# Reshaping a Minibinder for Ribosomal Protein uS7c

The surface covered by the binder was mostly helical, a stretch of leucine, methionine and valine side chains bordered by arginines, lysines, a tyrosine and a histidine. It belonged to our target, the small ribosomal subunit protein uS7c from Staurastrum punctulatum. Every structure and outcome here was computed, and none was measured.

The target sequence: MSRRSTNEGRLTRPNPVYRNRLVNMLVNIILKNGKKSVAYRILHEAMKTIQQKTKKNPLAVVRQAIRRVTPNVAVKARRRGGSTYQVPVEIKPDQGKALAVRWILAAARKRPGRSMAFKLSYELMDAARQTGNAIRKREETHRMAEANKAFAHYR

The starting binder, 66 residues with three helices: MSEDVRILVELMADIAPDDDPMEEADEIFLRLLIAYVATKQGKTEEEIYREVRREYEKWLRRKRRQ

Here is the predicted structure of the unmutated complex.
Amino acid sequence: MSRRSTNEGRLTRPNPVYRNRLVNMLVNIILKNGKKSVAYRILHEAMKTIQQKTKKNPLAVVRQAIRRVTPNVAVKARRRGGSTYQVPVEIKPDQGKALAVRWILAAARKRPGRSMAFKLSYELMDAARQTGNAIRKREETHRMAEANKAFAHYR
Amino acid sequence: MSEDVRILVELMADIAPDDDPMEEADEIFLRLLIAYVATKQGKTEEEIYREVRREYEKWLRRKRRQ
């Protein structure tokens, strides 16, 4: 072993490193083999539903959904004097797009319904129309930032 | 370039405007959309990915010339 106390000192390694490796594994399984066919069928059926319901290119609906869910501000927890404050922080639109995709997928997964394809199609169509759970998450985040604007100097 | 590829390039530019590393959810979603387009156009995922990446890199170069 080339490590000191210490190859298994990776046992003390940051969980974010392992999470990143696990994330890459999950992406490879979804896109290359394993569960790719399931994820593809889910997305394909969702896109088909969107096309049938809206008569638009489903990719355009997806893009609009992302643009509408994208936040411009969020709150960040800051500790001062043993108290935690929710401090508003500006998010640039290009950085906010990543949050939007995450919120749409999470919101779709939480919808009631039998299939992920159904849940994803409705969340995307709703988000493109400025409604739905991902939009509510964006709106809640903006309201929280506004409610805490007095703490902006704690940035 | 097809409408599908154009929209994928716009999505990639929306998510990673400076060729930033993507979050897991963004990367998974984009890759699934690439698979959808590949099936729709009768191409491989690698063909679509390369086409999207090529056009995205052109977009990055134009942006950086500003």

Each step altered the parent sequence, meaning the best binder up to that point, and was judged against it.

## Tyr36Val

We begin in the binder's second helix, where Tyr36 lay against target His44 and Met47. Valine in its place was predicted to be deleterious. The variant could not be placed reliably on the target, but a short, branched side chain probably lacked the ring's reach.

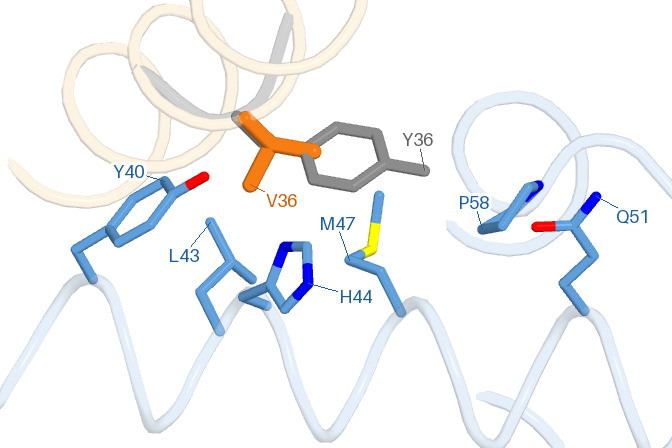
Tyr36Val on the parent's pose, with the old side chain gray, the new one orange and target residues, including His44 and Met47, blue. Dashes in these pictures mark polar contacts in a single prediction; the discussion ignores those that don't recur across predictions.

## Tyr36Ala

The same tyrosine, beside target His44 and Met47, was next cut back to alanine. By the model, this variant was far less likely to bind. Again no dependable pose emerged. A lone methyl group presumably preserved even less packing than valine had.

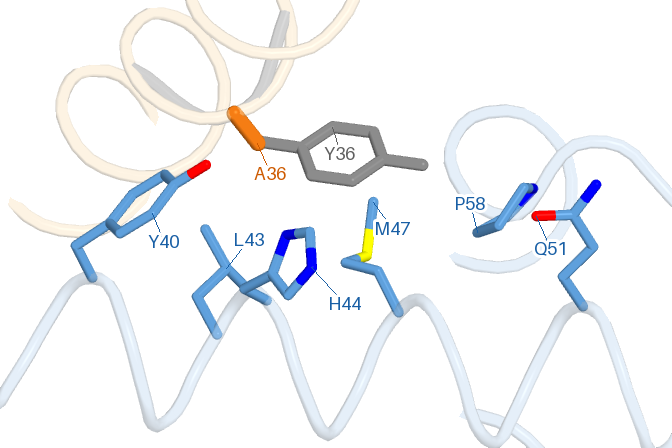
Tyr36Ala overlaid on the parent's pose, near target Tyr40, His44 and Met47.

## Asp18Asn + Glu27Phe

Two binder acids changed together, loop residue Asp18 to asparagine and second-helix Glu27 to phenylalanine. Neither had kept a steady hold on the target. The pair was predicted to be beneficial and entered the parent sequence.

Asn18 still had no partner, but Phe27 met target Met25, and the binder shifted so that its Tyr36 and Val37 reached target Leu59. Added hydrophobic contact may have helped, although this step could not separate the two substitutions.

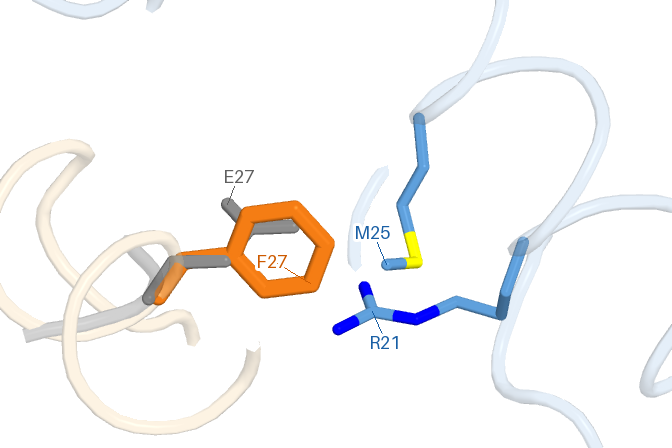
Glu27Phe near target Arg21 and Met25, with the old binder overlaid on the new pose.

## Thr39Glu

Binder Thr39, which hydrogen-bonded to target Tyr40 and touched His44, became glutamate. The predicted effect was neutral, so threonine stayed. Glutamate kept the bond to Tyr40 without the histidine contact, apparently an even trade.

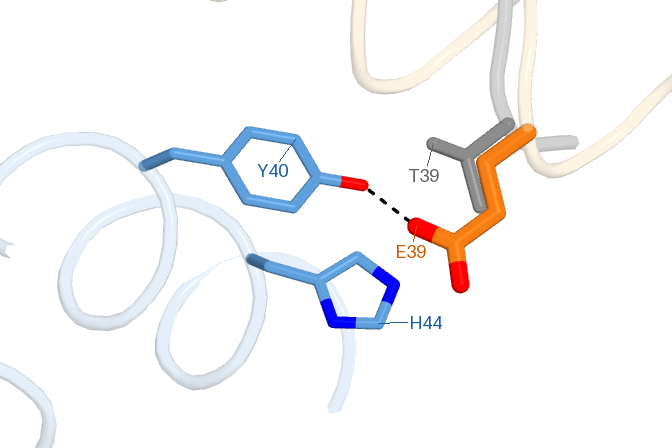
Thr39Glu beside target Tyr40 and His44.

## Glu10Gly

In the binder's first helix, glycine replaced Glu10, a salt-bridge partner of target Arg63. Affinity was expected to stay about the same, and the substitution was not kept. In a shifted pose, the glycine backbone hydrogen-bonded to Arg63, perhaps compensating for the lost charge pair.

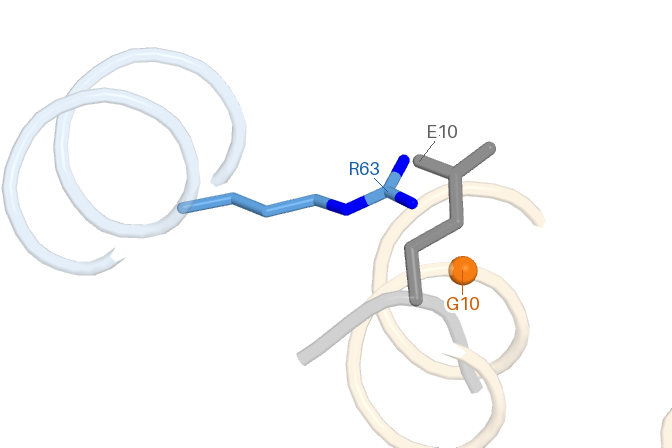
Glu10Gly next to target Arg63.

## Phe29Leu

Phe29, in the binder's second helix, rested on target Val62 and Val101. Changing it to leucine was expected to enhance affinity, and leucine was carried forward.

Leu29 only grazed target Ile66 and Val101, so its own contacts hardly explained the gain. The smaller side chain may have let the binder settle more comfortably: the pose moved, and binder Asp20 drew away from the like charge of target Asp94.

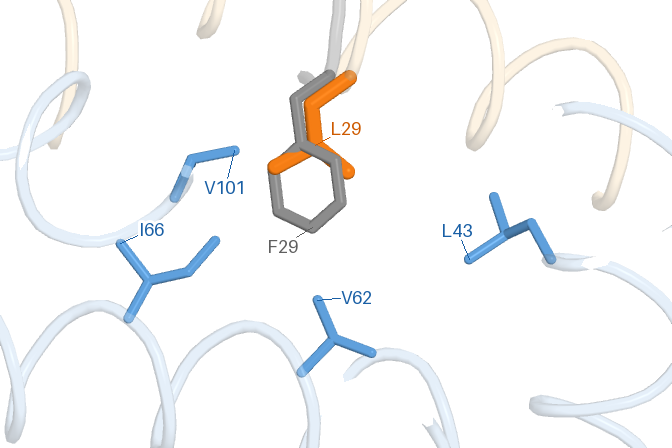
Phe29Leu among target Leu43, Val62, Ile66 and Val101.

## Leu33Val

One turn along, binder Leu33 nestled among target Leu43, Met47 and Leu59. Shortening it to valine was predicted to be strongly deleterious, and left no trustworthy pose. Valine probably could not fill this hydrophobic patch, and it also suits a helix less well.

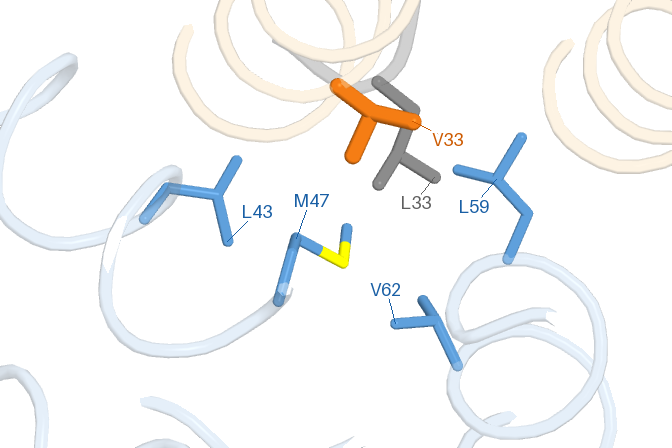
Leu33Val facing target Leu43, Met47 and Leu59.

## Phe27Lys

Lysine then replaced binder Phe27, which by now touched target Met25, Leu26 and Ile29. The model rated this variant less likely to bind. The pose changed and lysine found no lasting partner, suggesting that the ring had been useful on this nonpolar surface.

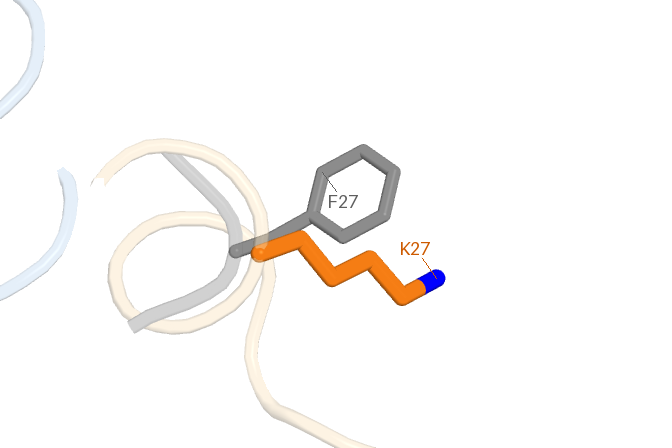
Phe27Lys, with the old binder overlaid on the new pose and no target residue close enough to draw.

## Thr39Glu

Glutamate was tried again in place of binder Thr39, still next to target Tyr40 and His44, in a parent sequence that now carried Leu29. This time it was predicted to be beneficial and was retained.

Glu39 hydrogen-bonded to both residues and lay against the histidine. Elsewhere, binder Ile7 gained contact with target Arg63, while binder Asp20 again approached target Asp94. The pose adopted with Leu29 may have let glutamate use its length, a reminder that a substitution's value can depend on its background.

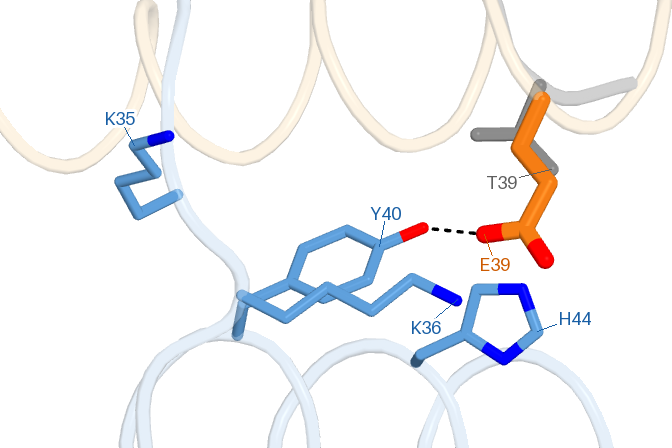
Thr39Glu with target Lys35, Lys36, Tyr40 and His44.

## Leu33Phe

Back among target Leu43, Met47 and Leu59, binder Leu33 was enlarged to phenylalanine. A large reduction in affinity was expected. With no reliable pose to inspect, the reason remained an inference, but the valine and phenylalanine results together pointed to a site selective for shape.

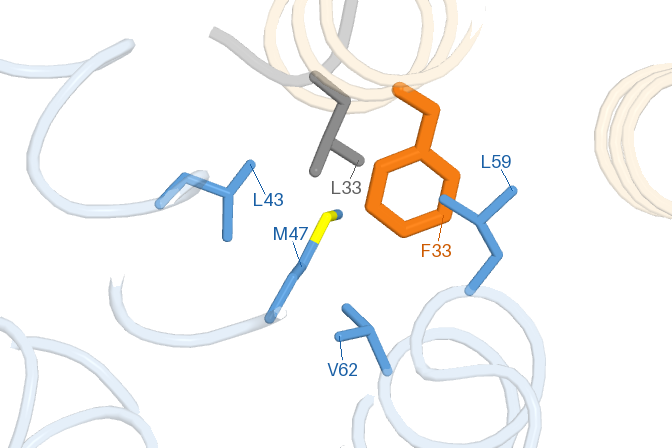
Leu33Phe amid target Leu43, Met47, Leu59 and Val62.

## Asp19Ala

Asp19, in a binder loop, just brushed target Arg21. With alanine there, the design was much less likely to bind, by the model.

Ala19 made no steady contact, and the binder moved. Its Ile15 and Glu23 lost their packing with target Lys97 and Ala98, while new contacts formed with target Val23, Leu26 and Arg63. These exchanges did not readily explain so large a penalty; aspartate may have helped shape the loop.

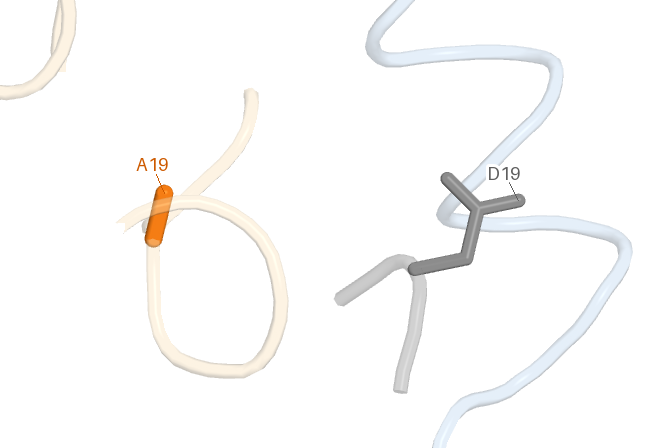
Asp19Ala, with the old binder superimposed on the new pose and no target residue within drawing range.

## Tyr36Phe

This step removed only the hydroxyl of binder Tyr36, then touching target His44, Met47 and Leu59. The resulting phenylalanine was predicted to be highly deleterious.

The ring kept His44 and Met47 but traded Leu59 for target Pro58, and distant contacts with target Lys97 and Val101 were lost. Alongside valine and alanine, this suggested that the whole tyrosine mattered, although no hydrogen bond to the target accounted for the hydroxyl's role.

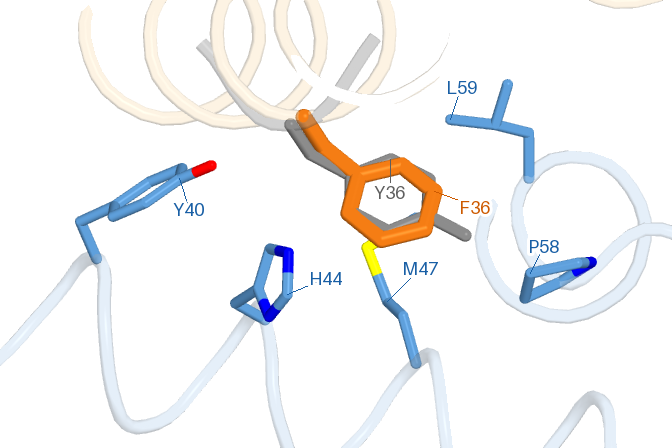
Tyr36Phe near target His44, Met47, Pro58 and Leu59.

## Ile15Tyr + Lys40Tyr

Tyrosines replaced both binder Ile15, which leaned on target Lys97, and binder Lys40, which skimmed target Asn57. Together they were expected to reduce affinity sharply.

Tyr15 reached target Ile66 as well as Lys97, while the other new tyrosine found no steady partner. As the pose shifted, binder Asp26 lost its hydrogen bond to the backbone of target Ala98, and binder Tyr36 left target Leu59. Extra bulk may have unseated the binder, but neither substitution could be blamed alone.

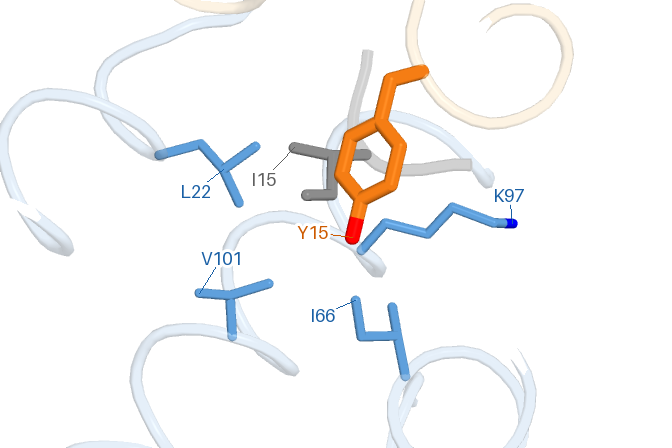
Ile15Tyr near target Ile66, Lys97 and Val101.

## Glu24Thr

Early in the binder's second helix, Glu24 had no regular contact with the target. Threonine at this position was predicted to be strongly deleterious.

Thr24 lightly touched target Ala98 in an altered pose, but binder Glu23 lost its packing against that alanine, and binder Asp26 its hydrogen bond. Glutamate is often favorable near the start of a helix, so it may have supported the local structure.

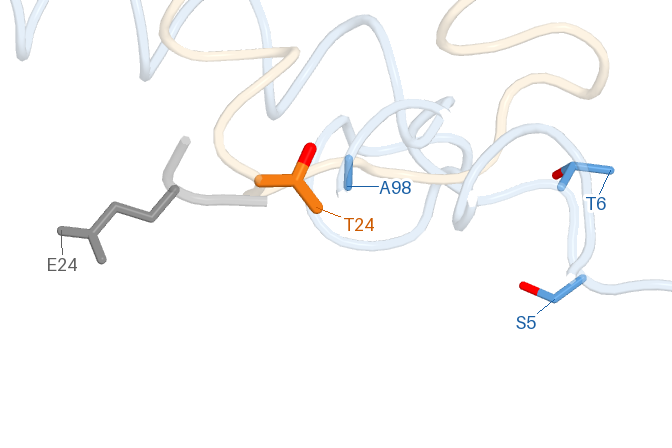
Glu24Thr with target Ser5, Thr6 and Ala98.

## Glu24Tyr

The same unpartnered glutamate then became tyrosine. By the model, binding was less likely, though the setback was smaller than with threonine. Tyr24 gained no steady contact, the pose shifted, and binder Ala25 parted from target Val101. This too fitted an indirect role for glutamate.

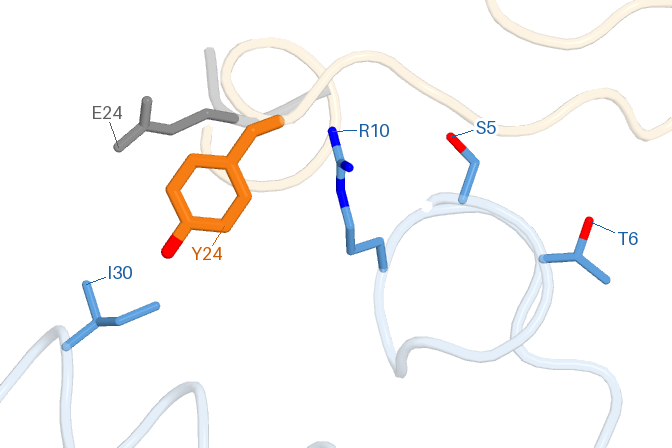
Glu24Tyr with target Ser5, Thr6, Arg10 and Ile30.

## Asp14Gln

Asp14, in the binder's first helix, formed salt bridges with target Arg63 and Arg67. Substituting glutamine was expected to reduce affinity greatly. No convincing pose remained, plausibly because a neutral amide could not replace a negative charge between two arginines.

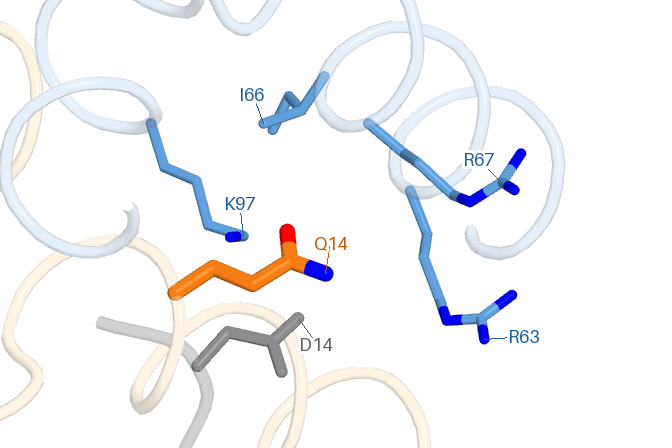
Asp14Gln beside target Arg63 and Arg67.

## Ala25Ile

Isoleucine replaced Ala25, which touched target Val101 from the binder's second helix. The model found this variant more likely to bind, and it became the parent sequence.

Ile25 spanned target Ala98, Val101 and Arg102. The larger hydrophobic side chain probably filled space that alanine had left open, outweighing the loss of the hydrogen bond between binder Glu39 and target His44.

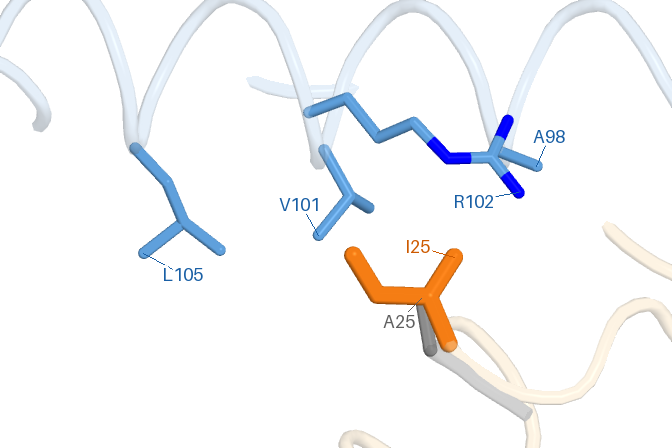
Ala25Ile with target Ala98, Val101, Arg102 and Leu105.

## Arg53Phe

In the binder's third helix, Arg53 lay against target Val23. Phenylalanine there was predicted to be neutral, and arginine stayed. The ring touched the same valine, perhaps doing no more than arginine's hydrocarbon stem had done, while binder Asp26 lost contact with target Lys97.

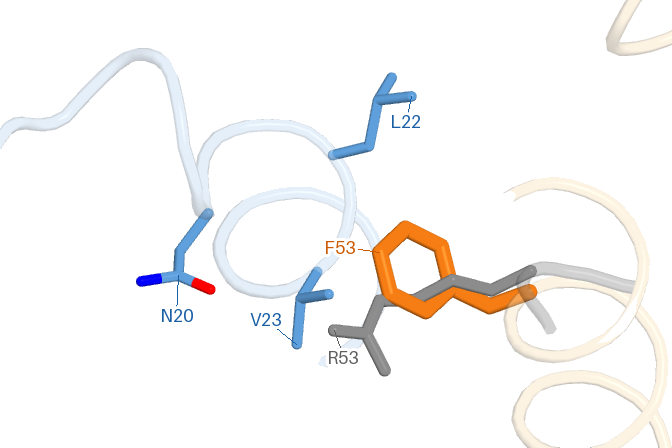
Arg53Phe near target Asn20, Leu22 and Val23.

## Leu33Val

Valine was tried again at binder Leu33, still seated among target Leu43, Met47 and Leu59, now with Ile25 and Glu39 in the parent sequence. It was once more predicted to be strongly deleterious, and no secure pose was found. Gains elsewhere apparently could not offset a poor fit here.

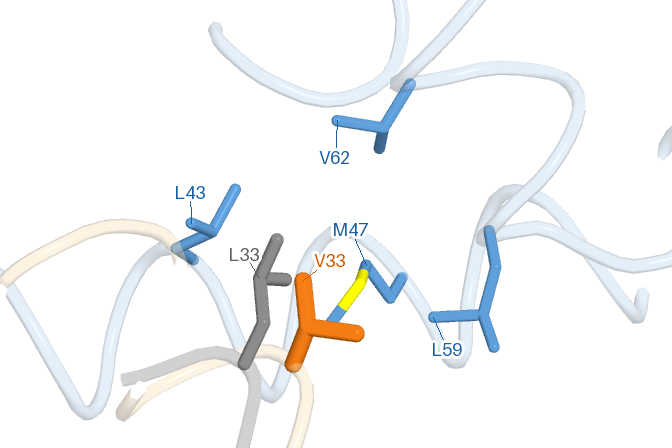
Leu33Val with target Leu43, Met47, Leu59 and Val62.

## Asp18Asn + Ala25Ile + Glu27Phe + Phe29Leu + Thr39Glu

The best design carried these five substitutions. By the model, it was far more likely to bind than the starting binder, and its interface was predicted with confidence.

Its sequence: MSEDVRILVELMADIAPNDDPMEEIDFILLRLLIAYVAEKQGKTEEEIYREVRREYEKWLRRKRRQ

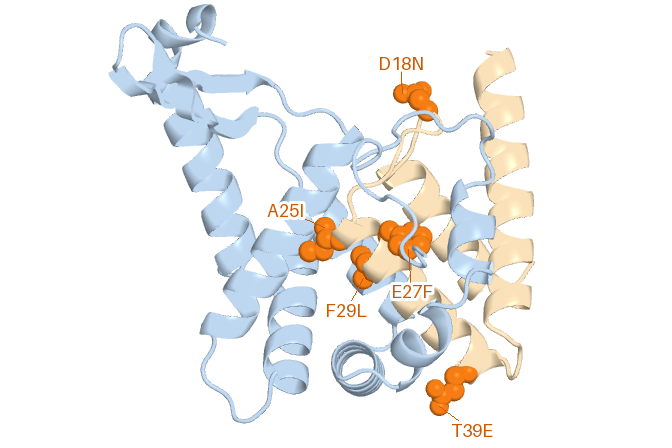
The whole final complex, with the target pale blue, the binder pale orange and the side chains that differ from the start as orange spheres.

So what did this target want from a binder? The predictions favored a closely fitted second helix, with leucine at binder position 33 against target Leu43, Met47 and Leu59, and tyrosine at 36 against target His44 and Met47. They preferred isoleucine to alanine at 25, an aromatic ring to lysine at 27 beside target Met25, and leucine to the bulkier phenylalanine at 29.

Around that core, they favored aspartate at binder position 14 for target Arg63 and Arg67 and, once Leu29 was in the binder, glutamate at 39 for target Tyr40. Binder positions 10 and 53 tolerated the one alternative each was given. The changes to avoid in the binder, by these predictions, were resizing Leu33, trimming Tyr36, neutralizing Asp14, and treating Asp19 or Glu24 as free to vary simply because they made little contact with the target.